# Nanobody mutations against a bacterial DUF2442 protein

The target is a bacterial DUF2442 domain-containing protein, possibly a single domain of it. Its site consists mainly of strands and loops, with exposed aspartates beside nonpolar patches.

Target sequence: MTISERLTDERVSDVRCTDDTLTVDLMDGRTISVPLAWFPRLATGTPAQRANWQPCAGGLGIHWPDLDEDLSTAGLLAGNPVPRAA

Starting nanobody: QVQLVESGGALVQPGGSLRLSCAASGFTSGIRVMRWYRQAPGKEREWVAAISIRRGFTTYEDSVKGRFTISRDDARNTVYLQMNSLKPEDTAVYYCAALRLVTDDDPYVSDVIVHWGQGTQVTVSS

Every structure and binding outcome here comes from prediction, not from measurement. Numbering is sequential along each chain and follows no antibody scheme. All mutations are in the binder, and each mutant is compared with the baseline, the best design so far.

## R54Q and Y108E

If the binder takes on R54Q and Y108E, its engagement with the target is predicted to be severely impaired. In the baseline, CDR2 Arg54 forms a salt bridge with target Asp14, though near the like-charged target Arg16. CDR3 Tyr108 pairs backbones with target Ser33 and rests against target Trp38. The mutant cannot be placed reliably, and losing either the charge or the ring could be responsible.

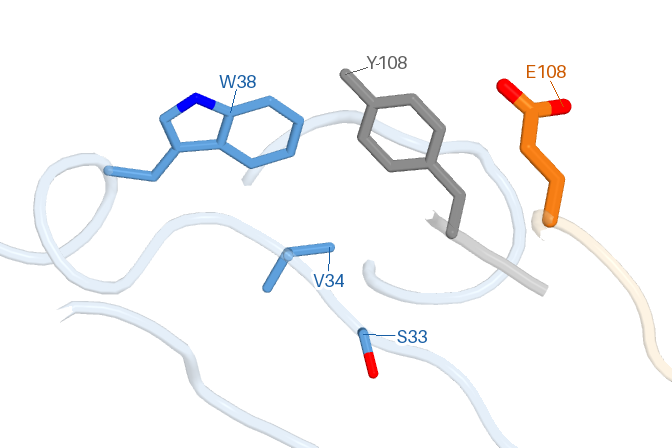
Y108E beside target Ser33, Val34 and Trp38, with the old side chain gray, the new one orange and target residues blue. Throughout, dashed lines are the polar contacts of just the one model drawn; the text goes by what most predictions agree on, which may be fewer bonds.

## D106N

Introduce D106N and what you get is a steep decline in predicted binding. CDR3 Asp106 only grazes target Ser33, yet swapping its carboxylate for an amide leaves no dependable model of the complex. So faint a contact does not explain the result.

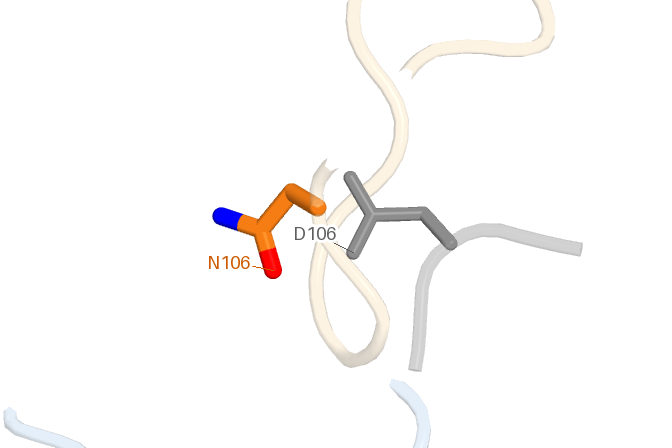
D106N, laid onto the baseline pose, with no target residue close enough to draw.

## R55N

After R55N, the binder is expected to bind far more loosely. CDR2 Arg55 lies against target Trp53 and Asp14, forming a salt bridge with the latter. The mutant's placement is uncertain, probably because short, neutral asparagine supplies neither the reach nor the charge.

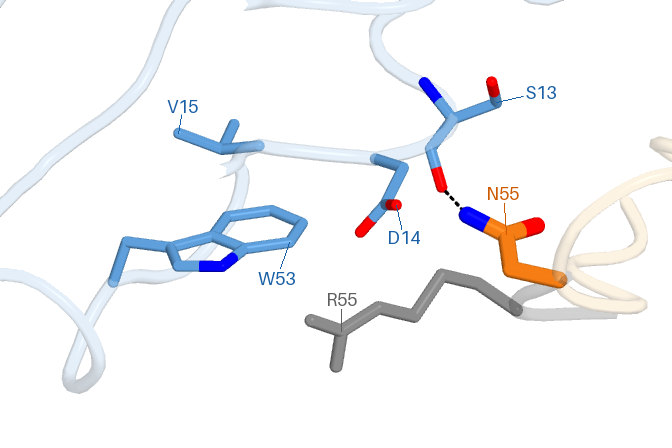
R55N with target Ser13, Asp14, Val15 and Trp53.

## R55G and D105E

Comment on R55G with D105E: seems to hurt predicted binding badly. Glycine removes the side chain that meets target Asp14 and Trp53, while CDR3 Asp105 has no lasting contact to lose. No convincing complex emerges, and given R55N, losing arginine is the likelier cause.

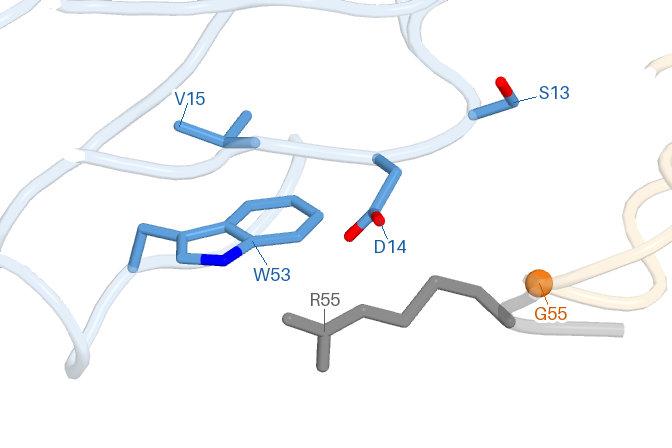
R55G with target Ser13, Asp14, Val15 and Trp53.

## V109L and S110T

If the binder takes on V109L and S110T, engagement is predicted to be much weaker. CDR3 Val109 nestles among target Arg30, Ile32 and Leu77, and binder Ser110 hydrogen bonds to target Thr31's backbone through both its backbone and its hydroxyl. Each mutation adds a carbon, which may crowd this close pairing, but the new contacts cannot be read reliably.

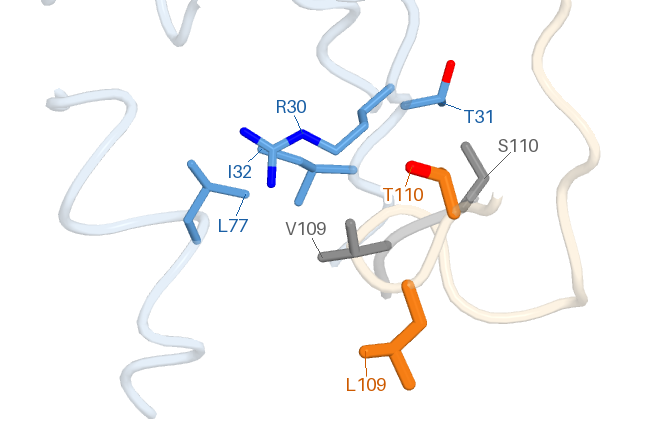
V109L and S110T, laid onto the baseline pose, with target Arg30, Thr31, Ile32 and Leu77.

## F57I and V109P

Introduce F57I and V109P and modelled binding falls sharply. CDR2 Phe57 covers target Ser13, Trp53 and Pro55 with a flat ring that isoleucine lacks. Proline at binder position 109 could distort the backbone pairing on either side. With no trustworthy complex, the two effects cannot be separated.

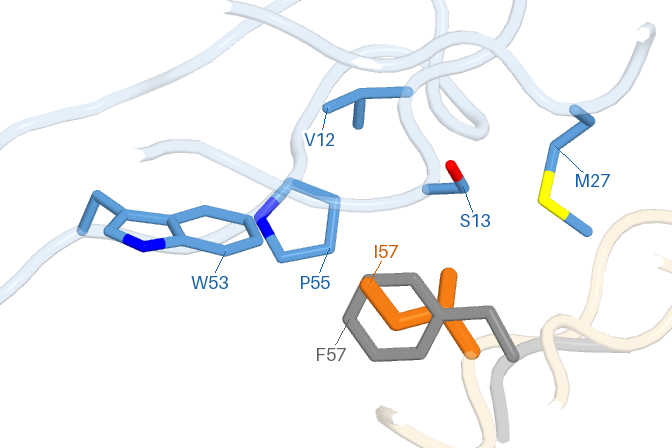
F57I with target Val12, Ser13, Met27, Trp53 and Pro55.

## S52I

After S52I, the binder is predicted to hold on much less tightly. CDR2 Ser52 tucks against target Ser13 and Met27. The mutant finds no settled orientation, suggesting that a larger, branched side chain does not fit there.

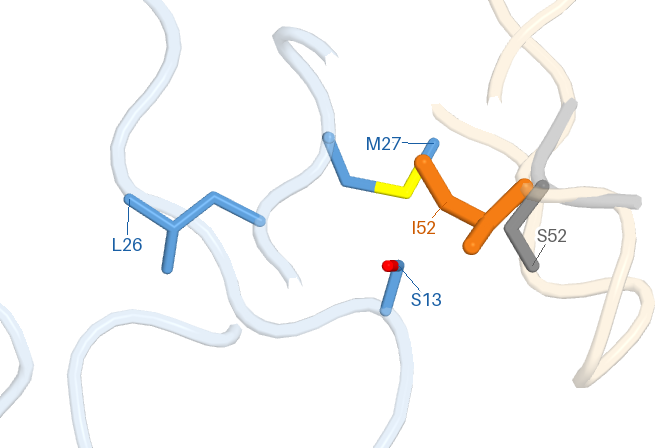
S52I, laid onto the baseline pose, with target Ser13, Leu26 and Met27.

## R32L and V109N

Comment on R32L with V109N: seems very damaging to predicted binding. Leucine cannot keep CDR1 Arg32's salt bridge to target Asp25, although it removes a like charge near target Arg16. Binder Asn109 would offer a polar amide to nonpolar target Ile32 and Leu77. Either change might account for the poorly defined complex.

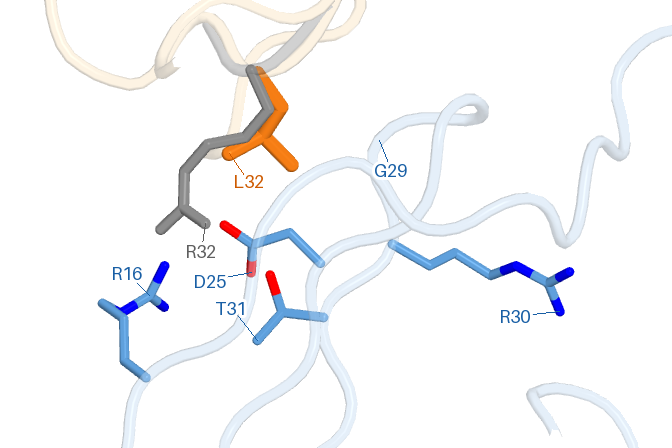
R32L, laid onto the baseline pose, with target Arg16, Asp25, Gly29, Arg30 and Thr31.

## P107K and Y108N

If the binder takes on P107K and Y108N, engagement is expected to suffer greatly. Binder Pro107 merely brushes target Ser33 and Val34 but may stiffen CDR3, and Y108N removes the ring that meets target Trp38. The mutant has no reliable placement, possibly through lost rigidity, lost packing or both.

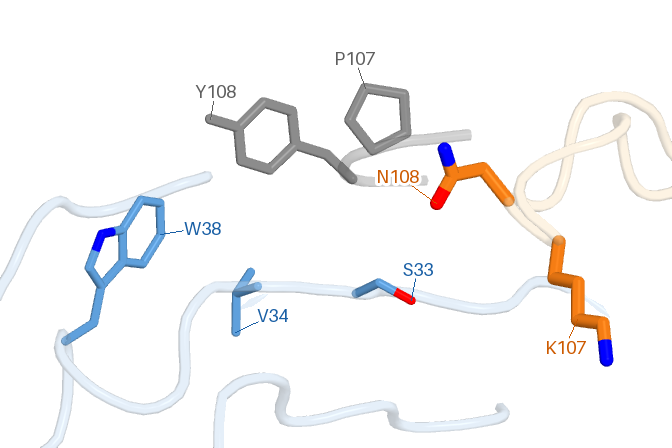
Y108N and P107K, laid onto the baseline pose, with target Ser33, Val34 and Trp38.

## V33W and S110Q

Introduce V33W and S110Q and the expected result is a large drop in binding. CDR1 Val33 touches target Met27, while binder Ser110 runs along target Thr31. Both replacements are bulkier, so crowding is plausible, though the model is too uncertain to show it.

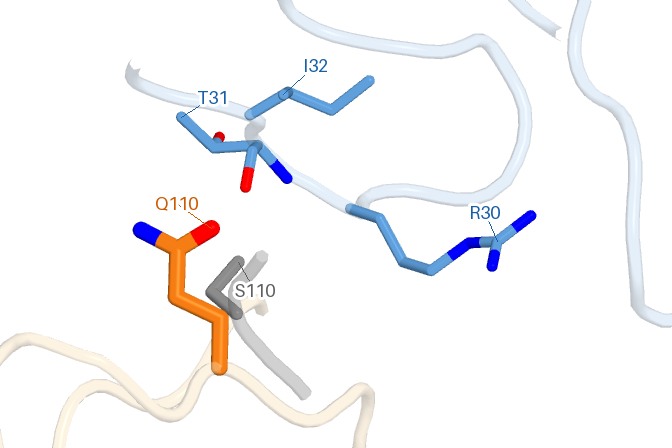
S110Q, laid onto the baseline pose, with target Arg30, Thr31 and Ile32.

## F57Y and T59I

After F57Y and T59I, the binder is expected to bind more loosely. Binder Ile59 keeps threonine's contacts with target Arg11 and Met27, but binder Tyr57 trades target Ser13, Trp53 and Pro55 for Met27. Binder Arg35 gains a salt bridge to target Asp9 while losing target Leu7 and Asp28. The interface appears to shift unfavorably, and the starting design remains the baseline.

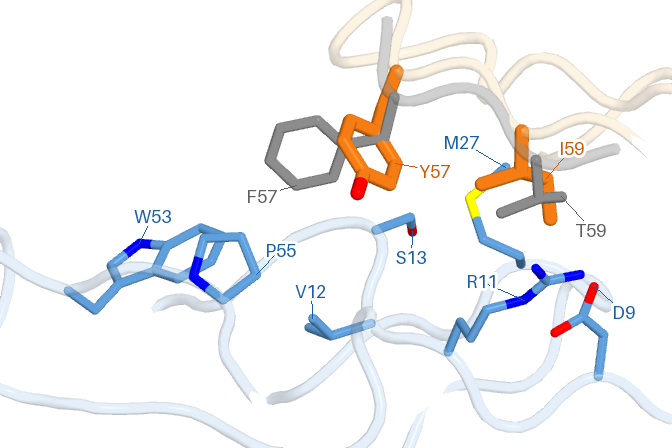
F57Y and T59I with target Arg11, Ser13, Met27, Trp53, Pro55 and their neighbors.

## L101P

Comment on L101P: seems to help predicted binding greatly. Like leucine, this CDR3 proline only skims target Gly29 and Thr31. Elsewhere, binder Tyr108 gains hydrogen bonds to the backbone of target Leu76 and Gly79, and binder Arg54 settles against target Asp14. Proline restricts the backbone and may hold the loop in a suitable shape. This mutant becomes the baseline.

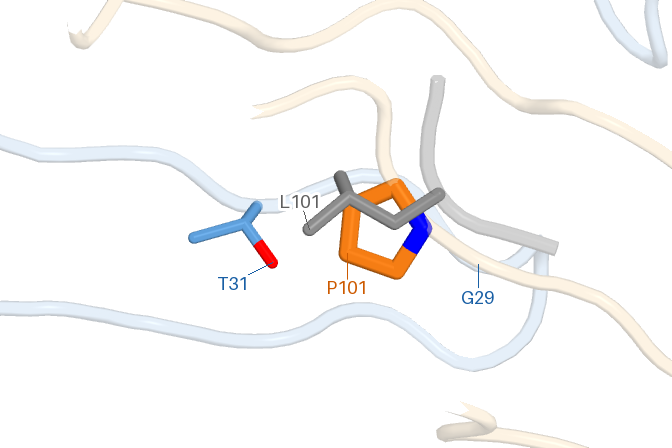
L101P with target Gly29 and Thr31.

## V33W

If the binder takes on V33W alone, engagement is predicted to be strongly impaired. Valine's compact contact with target Met27 gives way to an ill-defined complex, probably because the indole is too big. The baseline keeps Val33.

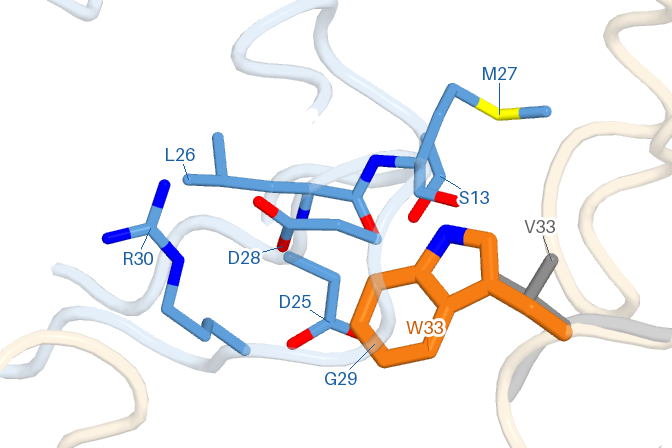
V33W, laid onto the baseline pose, with target Ser13 and Asp25 through Arg30.

## S110N

Introduce S110N and what you get is a decline in predicted binding. Asparagine preserves the backbone pairing with target Thr31 but loses serine's side-chain hydrogen bond and close fit there. The small hydroxyl appears useful in itself, and the baseline retains it.

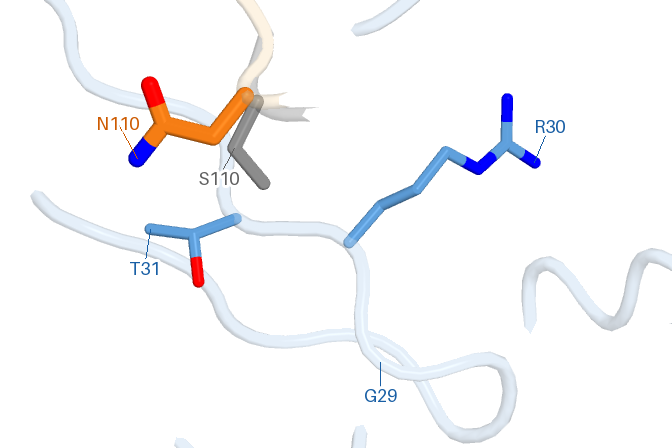
S110N with target Gly29, Arg30 and Thr31.

## R100E and I113K

After R100E and I113K, the binder is predicted to bind more tightly. Before and after, CDR3 position 100 hardly reaches target Gly29 and position 113 makes no persistent contact. Binder Tyr108 even loses its contacts with target Leu76 and Gly79, so the interface does not explain the gain. Both mutations join L101P in the baseline.

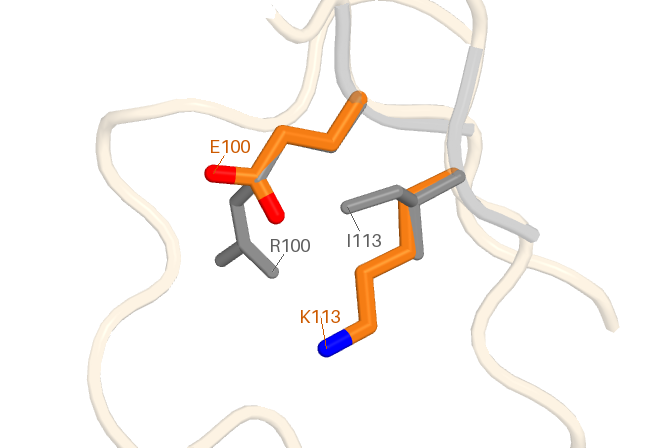
R100E and I113K, with no target residue close enough to draw.

## S52N and P101H

Comment on S52N with P101H: seems to weaken predicted binding drastically. Asparagine may crowd target Ser13 and Met27, while histidine removes a proline that now leans on target Thr31. No credible complex results, and neither mutation is kept.

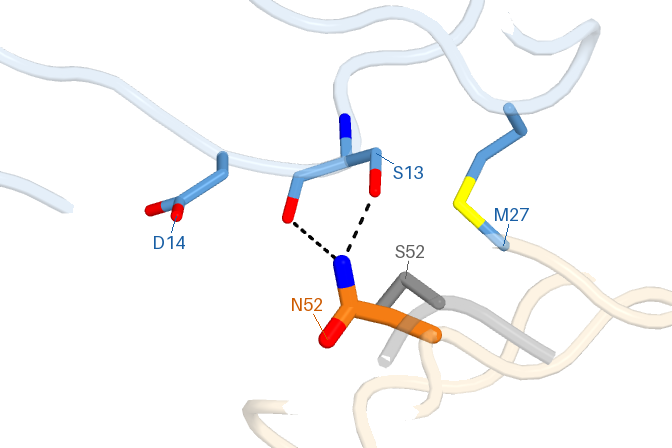
S52N with target Ser13, Asp14 and Met27.

## D104S and D106N

If the binder takes on D104S and D106N, engagement is expected to be enhanced. Neither CDR3 position touches the target consistently, before or after, so contacts offer no explanation. D106N alone is strongly unfavorable in the starting design, which suggests that its effect depends on the surrounding loop or is outweighed by D104S. Both mutations are carried forward.

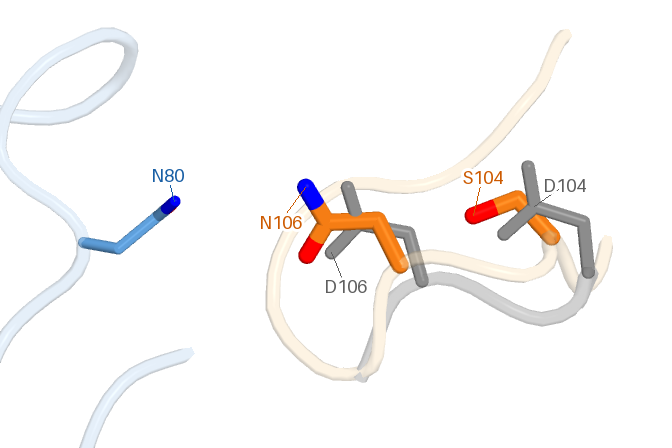
D106N and D104S with target Asn80.

## The best design and what the predictions favor

The best design carries R100E, L101P, D104S, D106N and I113K, and is predicted to bind far better than the start.

Final sequence: QVQLVESGGALVQPGGSLRLSCAASGFTSGIRVMRWYRQAPGKEREWVAAISIRRGFTTYEDSVKGRFTISRDDARNTVYLQMNSLKPEDTAVYYCAALEPVTSDNPYVSDVKVHWGQGTQVTVSS

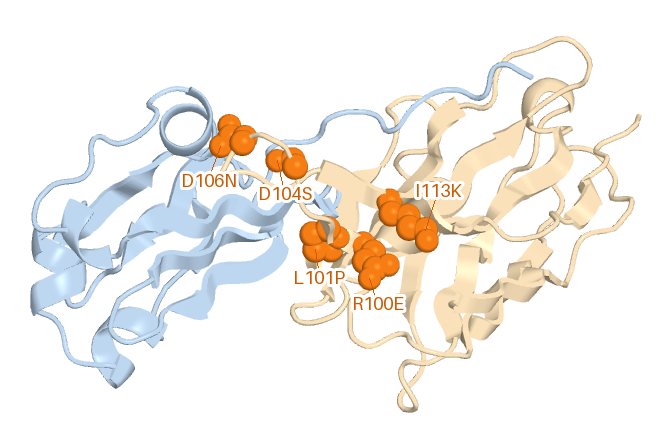
The final complex, with the target pale blue, the binder pale orange and side chains that differ from the start as orange spheres.

The predictions favor a binder that meets the target's aspartates with arginines: binder Arg32 at target Asp25, Arg35 at target Asp28, and Arg54 and Arg55 at target Asp14. Of these, only Arg55, which also lies against target Trp53, is tested alone. Binder Asp111 adds a salt bridge to target Arg6. Paired mutations suggest keeping aromatic rings at binder Phe57, facing target Trp53 and Pro55, and at binder Tyr108, facing target Trp38.

Close to the target, compact side chains are favored: binder Val33 and Ser52 against target Met27, Ser110 along target Thr31, and probably Val109 against target Leu77. In CDR3, the predictions favor proline at 101, while the favorable paired mutations lie at positions with little or no target contact. They disfavor enlarging binder positions 33, 52 or 110, shortening Arg55, or disturbing the stretch from Tyr108 to Ser110 that pairs with the target's strand.